# Refining a two-helix minibinder against a bacterial recombinase domain

The target is a bacterial protein containing a resolvase/invertase-type recombinase catalytic domain. The site is a largely hydrophobic helical face, bordered by strands, loops and several charged side chains. Every structure here is modelled, and whether a change raises, lowers or preserves binding is decided by computation, not experiment.

Target sequence: MTEYGYARVSTKGQELADQINQLQTAGISEDCIFSEKFTGTTTDRPQFAKLTQLAKPGDVITVTKLDRLARNTREALNVIDPLMNQGVKINVLNIGMLENSTVGKLVKTILLAVAEMERDMIVDRTQ

Starting binder: DDDDDEELAEKLMRRISPKIVEAFEDFYDEAGGDKSVSELRRVFNRLVSVGREAVEMIVARRKQ

Co-folded model of the target and the binder:
Amino acid sequence: MTEYGYARVSTKGQELADQINQLQTAGISEDCIFSEKFTGTTTDRPQFAKLTQLAKPGDVITVTKLDRLARNTREALNVIDPLMNQGVKINVLNIGMLENSTVGKLVKTILLAVAEMERDMIVDRTQ
Amino acid sequence: DDDDDEELAEKLMRRISPKIVEAFEDFYDEAGGDKSVSELRRVFNRLVSVGREAVEMIVARRKQ
């Protein structure tokens, strides 16, 4: 079992350092922390893609918040689902461990409900 | 935080709370008889926290 960290910022380099510090405080080795900065409009995450290729069943990927994985809940689910199906656990420090278990399925149900609500709100606002 | 942001988050939480309750009830019906009250409470609180984190992503996006 290897514990990895993933850090991501869209706007501030200071925030990246804070995320890395939080991950290290959670026990993640600096050598196991992958980080990147986005300009906010692409789904490309080359460091995250590299991390997901390295992770094996039983490994853990830790992030500080859910929004480090995606811009919205639907994108977060698209990231989380394949990893959980591979047996990779996702630890979101302010939520807890997301894994393929009875509770994990409930968590996905909640995330799906929120994603649907967000989609409905976007459609309504474009009127 | 901002009062408008908190009010929106509460509205959204109320909108999804039936789904949270339904998910917890399904869990309780399937496996709850073997769990302590403390464990059941922790599971429910976990589902609420997940919902709130996801709702907060909606609130944050509206400000950008």

The binder has 64 residues, and every target residue discussed is numbered 65 or higher, so the number identifies the chain. Helix 1 of the binder lies along the target helix running from T102 past M121. Helix 2 follows the same helix and also reaches the target's N94–M97 and L66–N72 segments. Each mutant is built on the best design so far, the current lead, which is initially the starting binder.

## 1. K19→R + L47→N

Against the target, K19→R + L47→N is predicted to perform worse than the current lead. In helix 1, R19 keeps the contact with target A113 and adds a salt bridge to E116. In helix 2, L47 rests on target L106, V107 and I110, whereas N47 loses V107. Placing a polar amide on this hydrophobic patch plausibly costs more than the salt bridge returns. The binder's E53 also loses its hydrogen bond to the L66 backbone.

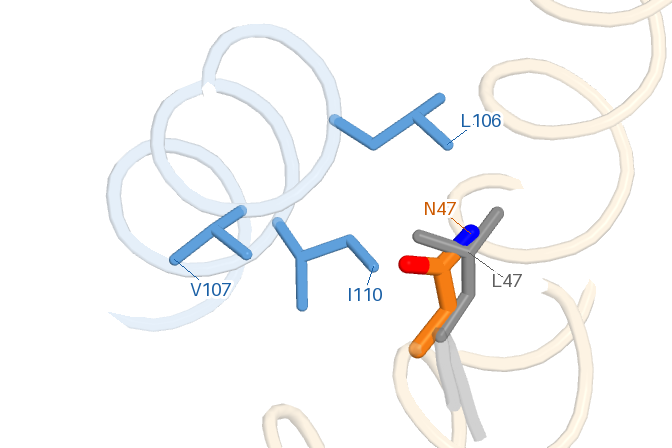
L47→N beside target L106, V107 and I110, with the old side chain gray, the new one orange and target residues blue. Each close-up shows one of several predicted models, with close polar atoms joined by dashes; only those that persist from model to model count as bonds in the text.

## 2. V50→A + E53→Q

Engineered into the current lead, V50→A + E53→Q tightens predicted binding. In the middle of helix 2, V50 touches target I95, V107, I110 and L111, while A50 keeps only I95. Q53 retains the hydrogen bond to the L66 backbone and trades one with N94 for one with the L93 backbone. Binder S49 gains a bond to the N94 backbone, and F27 and V43 reach V103.

Unlike a charged glutamate, glutamine can donate hydrogen bonds to backbone carbonyls, and the smaller alanine may let the helix settle differently. Neither effect is tested alone. Both substitutions are carried forward.

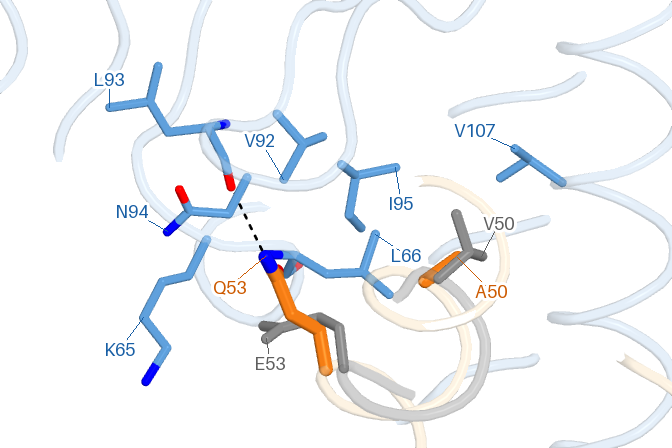
E53→Q and V50→A near target L66, L93, N94, I95 and V107.

## 3. L12→N + R15→K

The model's output for L12→N + R15→K is severely impaired binding. L12, early in helix 1, covers target M117 and M121. N12 reaches only M117, which K15 now scarcely grazes, and several helix 2 contacts also disappear. The two methionines probably need nonpolar cover that asparagine cannot provide.

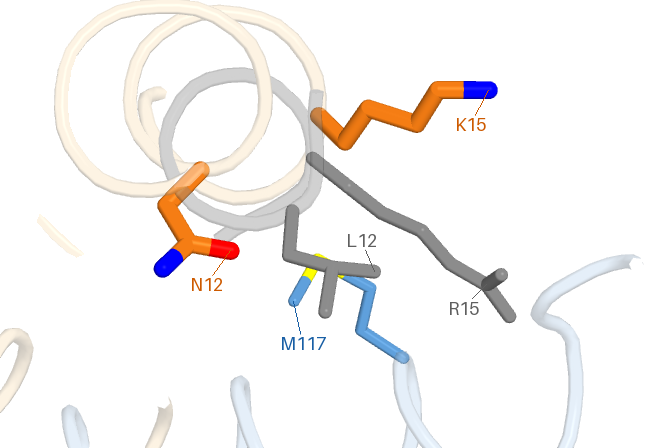
L12→N and R15→K at target M117, with the old binder superimposed on the new pose.

## 4. A23→E + R46→M + V55→R + R61→E

After A23→E + R46→M + V55→R + R61→E, the binder is expected to bind much more loosely. E23 gains contacts with target K105 and L106 and a hydrogen bond to T109. However, M46 cannot make arginine's bonds to the I95 and M97 backbone, R55 largely leaves V114, and E61 loses the salt bridge to E118. Reversing a charge next to that glutamate is a reasonable suspect, though any of the four may contribute.

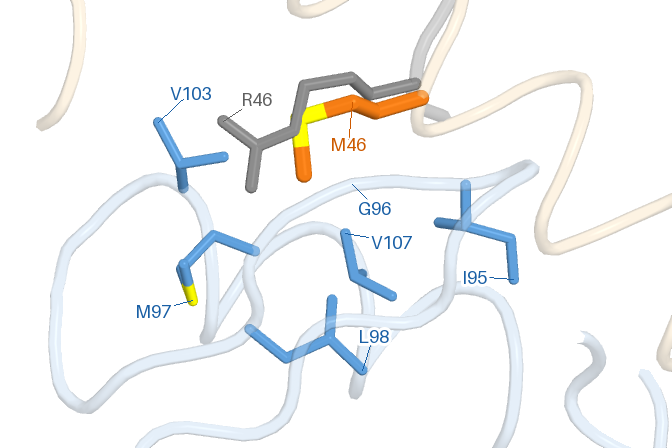
R46→M beside target I95, G96, M97 and V103.

## 5. R15→Q + K19→R

In this binder, R15→Q + K19→R leaves predicted binding essentially unchanged. Q15 lies against target M117 as arginine does, and R19 again pairs with E116. The added salt bridge brings no evident gain, perhaps because water competes for charges at the interface edge. The apparent tolerance of R19 also points to N47 as the liability in mutant 1.

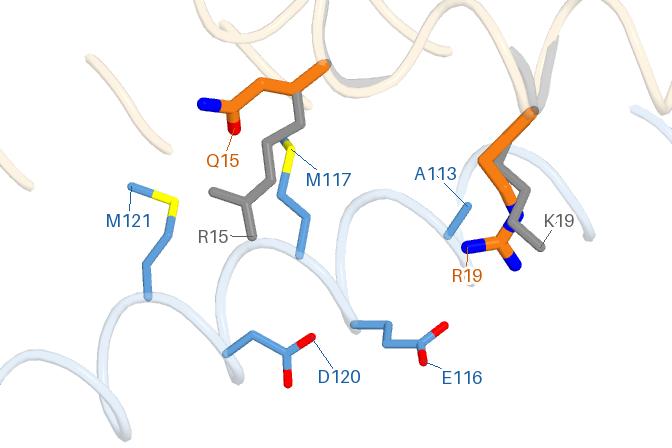
K19→R and R15→Q near target A113, E116 and M117.

## 6. A23→R + F27→Y + A31→Y + G51→A

Against the target, A23→R + F27→Y + A31→Y + G51→A is predicted to outperform the current lead. Along helix 1, R23 leans on target I110, which alanine hardly reaches. Y27 keeps phenylalanine's contacts with T102, V103 and L106, and Y31 adds one with T102. In helix 2, A51 stays as marginal to I110 and V114 as glycine is.

The longer side chains may help by covering more of the target helix, and alanine generally stabilizes a helix better than glycine. The gain belongs to the set, and all four are carried forward.

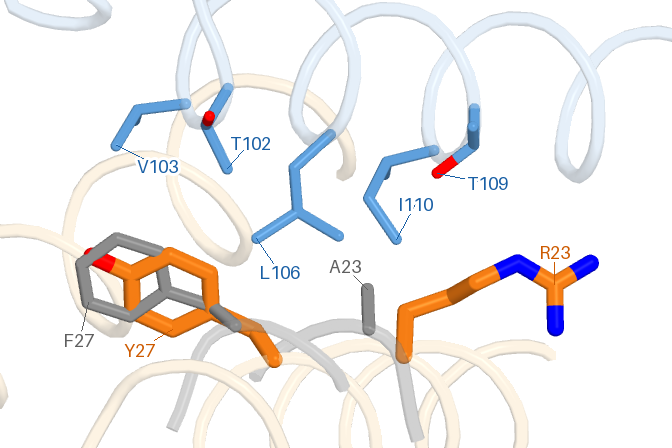
F27→Y and A23→R along target T102, V103, L106 and I110.

## 7. V43→G + R46→F

Introduced into the current lead, V43→G + R46→F greatly loosens modelled binding. G43 all but abandons target V103. F46 touches I95 through L98, V103 and V107, but cannot form arginine's backbone hydrogen bonds, and binder S49 and Q53 lose theirs to N94 and L93. The ring may displace this polar network while glycine weakens the helix. Touching more residues does not ensure a better fit.

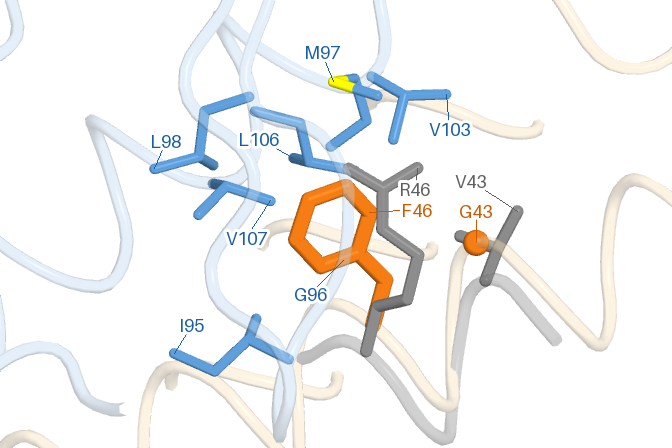
R46→F and V43→G near target I95 through L98, V103 and V107.

## 8. A50→K + A54→I

For A50→K + A54→I, the model indicates severely impaired binding and cannot place the binder reliably. In the lead, A50 faces target I95, and A54 sits against T73 and V114. A charge in hydrophobic surroundings, or a branched side chain in a tight space, could each explain the result.

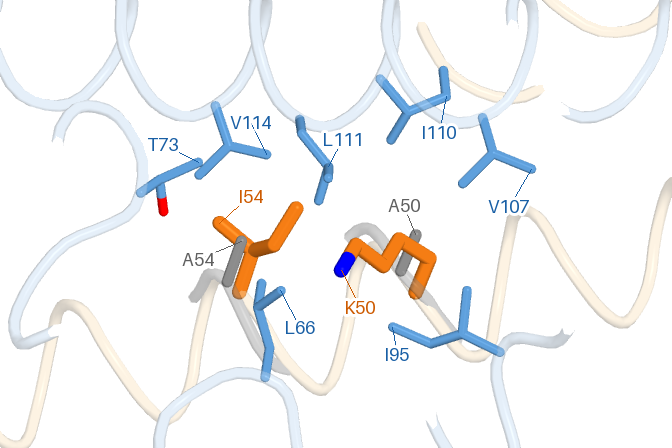
A54→I and A50→K near target T73, I95 and V114, with the mutant superimposed on the lead's pose.

## 9. L12→M + R46→M

After L12→M + R46→M, the binder is expected to bind about as before. M12 covers target M117 and M121, preserving leucine's nonpolar role. M46 gives up the bonds to the I95 and M97 backbone, but keeps G96 and V107 and adds V103. Flexible hydrophobic packing may make up for the lost bonds. The lead stays as it is.

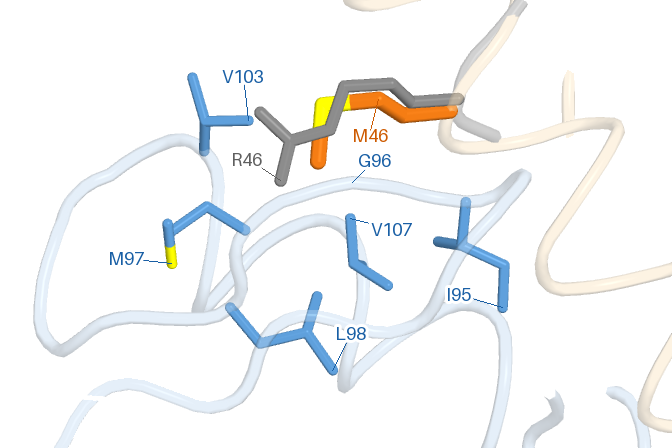
R46→M among target I95, G96, M97, V103 and V107.

## 10. L12→F + R23→E + R46→H + Q53→R

In this binder, L12→F + R23→E + R46→H + Q53→R sharply reduces predicted binding, and no dependable pose emerges. The substitutions alter side chains facing target M117, I110, M97 and L66, respectively. Arginine may be too long for Q53's place against the L66 and L93 backbone, but the cause cannot be assigned.

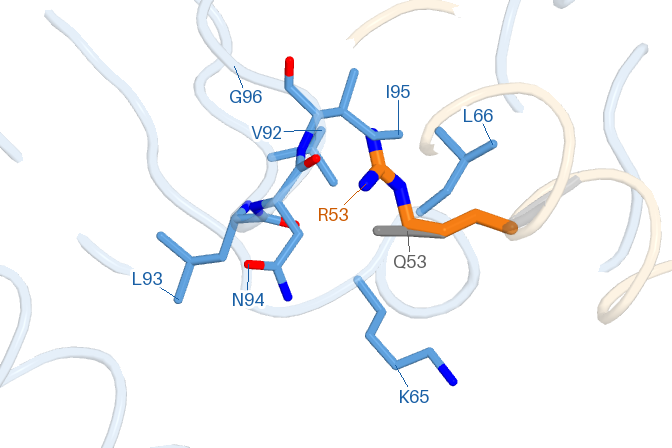
Q53→R near target L66, L93 and I95, with the mutant overlaid on the lead's pose.

## 11. R46→M + A54→G

Against the target, R46→M + A54→G is predicted to perform on par with the current lead. M46 again trades hydrogen bonds for contact with target V103. G54 mostly withdraws from T73 and V114, while binder A50 gains L111. Position 54 may need to be small more than it needs those contacts.

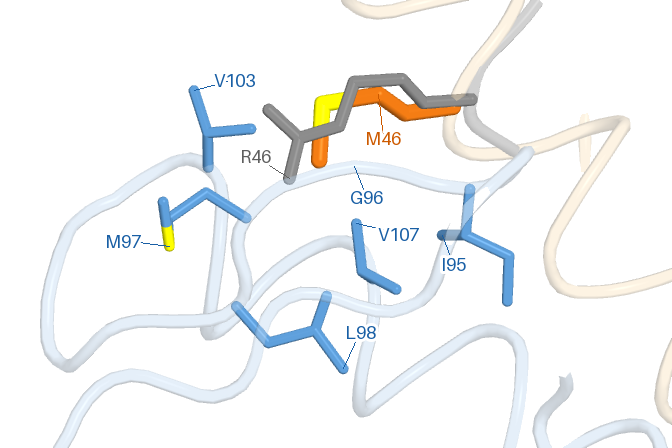
R46→M near target G96, M97, V103 and V107.

## 12. R46→M + R62→F

Built into the current lead, R46→M + R62→F preserves computed binding. M46 packs as before. At the end of helix 2, R62 sits near the like charge of target R125, and F62 replaces that repulsion with packing against M121 and R125. The contacts do not explain why this brings no gain.

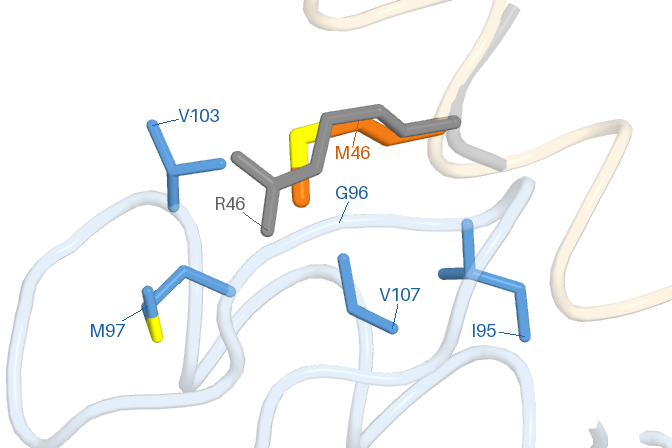
R46→M with target I95, G96, M97, V103 and V107.

## 13. R23→K + L47→S + A50→F + R62→E

The model's output for R23→K + L47→S + A50→F + R62→E is essentially unaltered binding. K23 stays on target I110, and E62 forms a salt bridge with R125. S47 nearly vacates L106, V107 and I110, while F50 spreads across V92, I95, G96, L98 and V107. Binder R46 loses its bond to I95 and some packing.

The new ring, one helical turn away, may compensate for the missing leucine. Position 50 can evidently hold a large hydrophobic group, at least when position 47 shrinks.

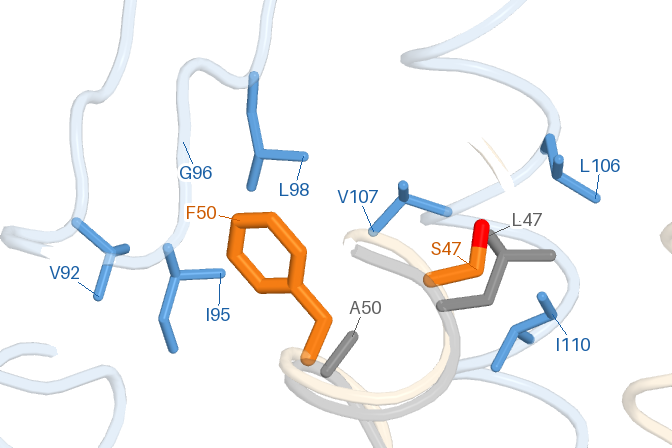
A50→F and L47→S near target V92, I95, L98, L106, V107 and I110.

## 14. R15→E + F44→Y

After R15→E + F44→Y, predicted binding is much the same. E15 still lies on target M117, and position 44 makes no lasting target contact with either ring. Since arginine, glutamine and glutamate all appear acceptable at position 15, its aliphatic stem probably matters more than its charge.

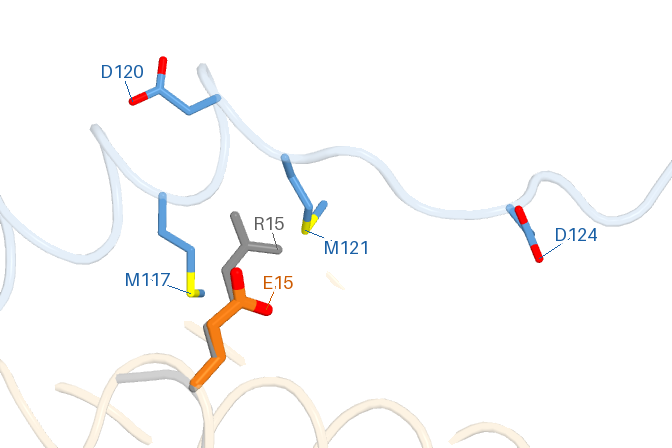
R15→E beside target M117, D120, M121 and D124.

## 15. R46→M + E56→D

In this binder, R46→M + E56→D does not appreciably alter modelled binding. Neither acid at position 56 engages the target consistently, so this mainly tests M46. Its packing on target G96, V103 and V107 again seems a fair exchange for arginine's hydrogen bonds.

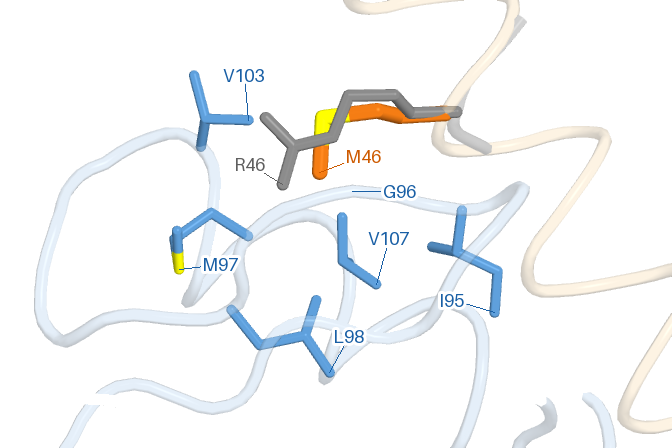
R46→M alongside target G96, M97, V103 and V107.

## 16. Y31→F + L47→F + A51→Q + R61→Q

Against the target, Y31→F + L47→F + A51→Q + R61→Q is predicted to perform far worse than the current lead, with no reliable placement. F31 removes a hydroxyl near target T102, and Q61 removes the charge that pairs with E118. F47 and Q51 both add bulk near I110 and may crowd the target helix, though the lead's contacts can only suggest this.

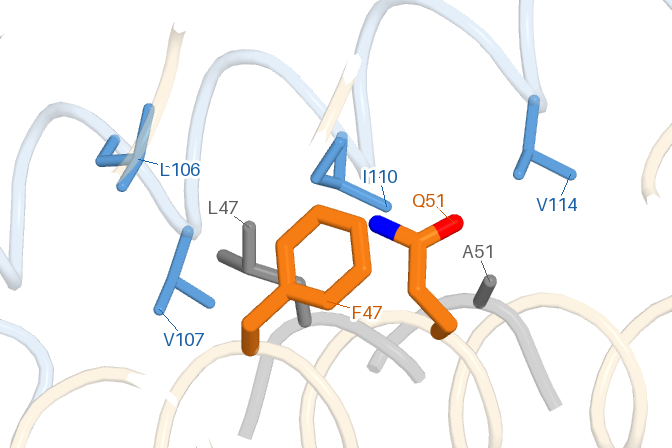
L47→F and A51→Q facing target L106, V107, I110 and V114, with the mutant superimposed on the lead's pose.

## 17. R15→Y + I16→V + V43→A + L47→V

Engineered into the current lead, R15→Y + I16→V + V43→A + L47→V loosens predicted binding. Y15 and A43 keep their contacts with target M117 and V103. I16 covers A113, V114 and M117, but V16 only brushes the last two, and V47 loses V107. Trimming several hydrophobic side chains with no compensating bulk nearby probably leaves the interface underfilled.

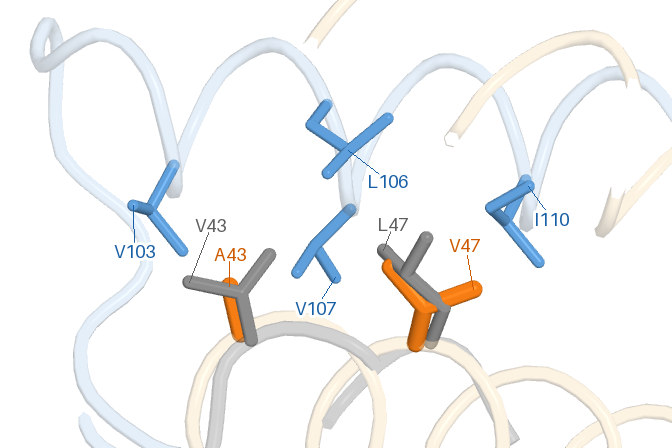
L47→V and V43→A near target V103, L106, V107 and I110.

## 18. I20→W + A51→V + I58→Y + R62→E

For I20→W + A51→V + I58→Y + R62→E, the model gives severely impaired binding and no trustworthy pose. In the lead, I20 and A51 skim target I110, and I58 rests on E118. Because E62 is tolerated in mutant 13, the three enlargements are the likelier cause. A light contact need not mean there is room to grow.

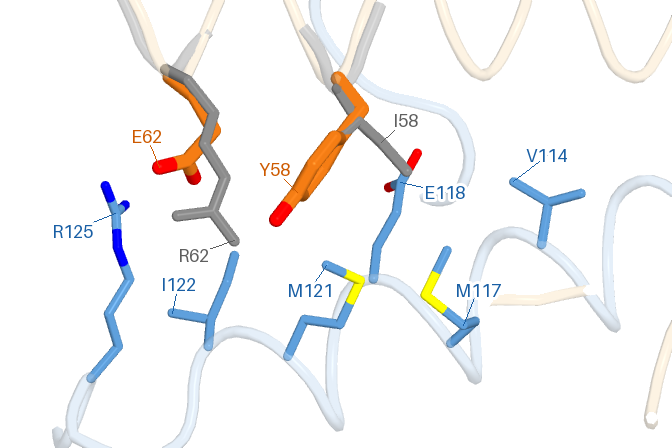
I58→Y and R62→E near target V114, E118, M121 and R125.

## 19. K11→R + R46→M

After K11→R + R46→M, the binder is expected to bind as before. Position 11 has no persistent target contact as lysine or arginine, and M46 repeats its packing on target G96, V103 and V107. Neither substitution is kept.

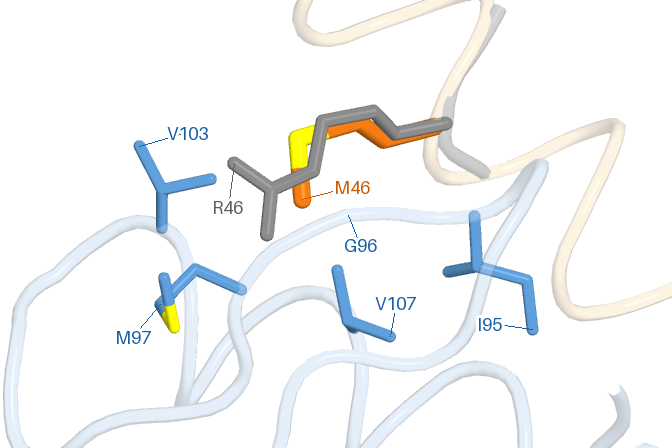
R46→M next to target I95, G96, M97, V103 and V107.

## The resulting design

The overall best is mutant 6, which carries A23→R + F27→Y + A31→Y + V50→A + G51→A + E53→Q. It is predicted to bind far better than the starting binder, and its interface is modelled with confidence.

Final sequence: DDDDDEELAEKLMRRISPKIVERFEDYYDEYGGDKSVSELRRVFNRLVSAARQAVEMIVARRKQ

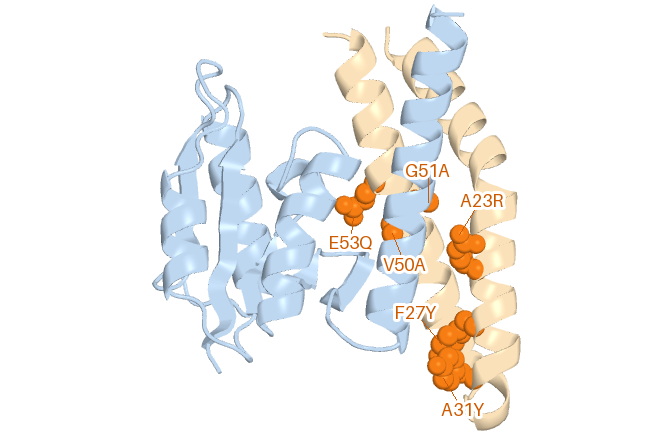
The final complex, with the target pale blue, the binder pale orange and side chains that differ from the start as orange spheres.

## What this target wants from a binder

The predictions favor continuous nonpolar cover along the target helix: leucine or methionine at binder position 12 for M117 and M121, isoleucine at 16 for A113, V114 and M117, and leucine at 47 for L106, V107 and I110. They also favor R23, Y27 and Y31 over the T102–I110 stretch, introduced together with A51.

On helix 2, the preferred arrangement has small residues at 50, 51 and 54, with Q53 and S49 hydrogen-bonding to the target backbone at L66, L93 and N94. Phenylalanine at 50 is tolerated in a mutant with serine at 47. Position 46 accepts arginine for backbone bonds or methionine for packing. M57 against the L66–N72 segment is untested, and R61 opposite E118 seems worth keeping, since both mutants that replace it fare poorly. Positions 11, 15, 19, 44, 56 and 62 appear permissive, and new salt bridges from 19 or 62 show no clear benefit.

The predictions argue against asparagine on the hydrophobic patches, uncompensated trimming of the core, glycine at 43 combined with a ring at 46, lysine at 50 combined with isoleucine at 54, and added bulk around 20, 51 and 58. Because these substitutions are tested in groups, the position-by-position preferences remain inferences.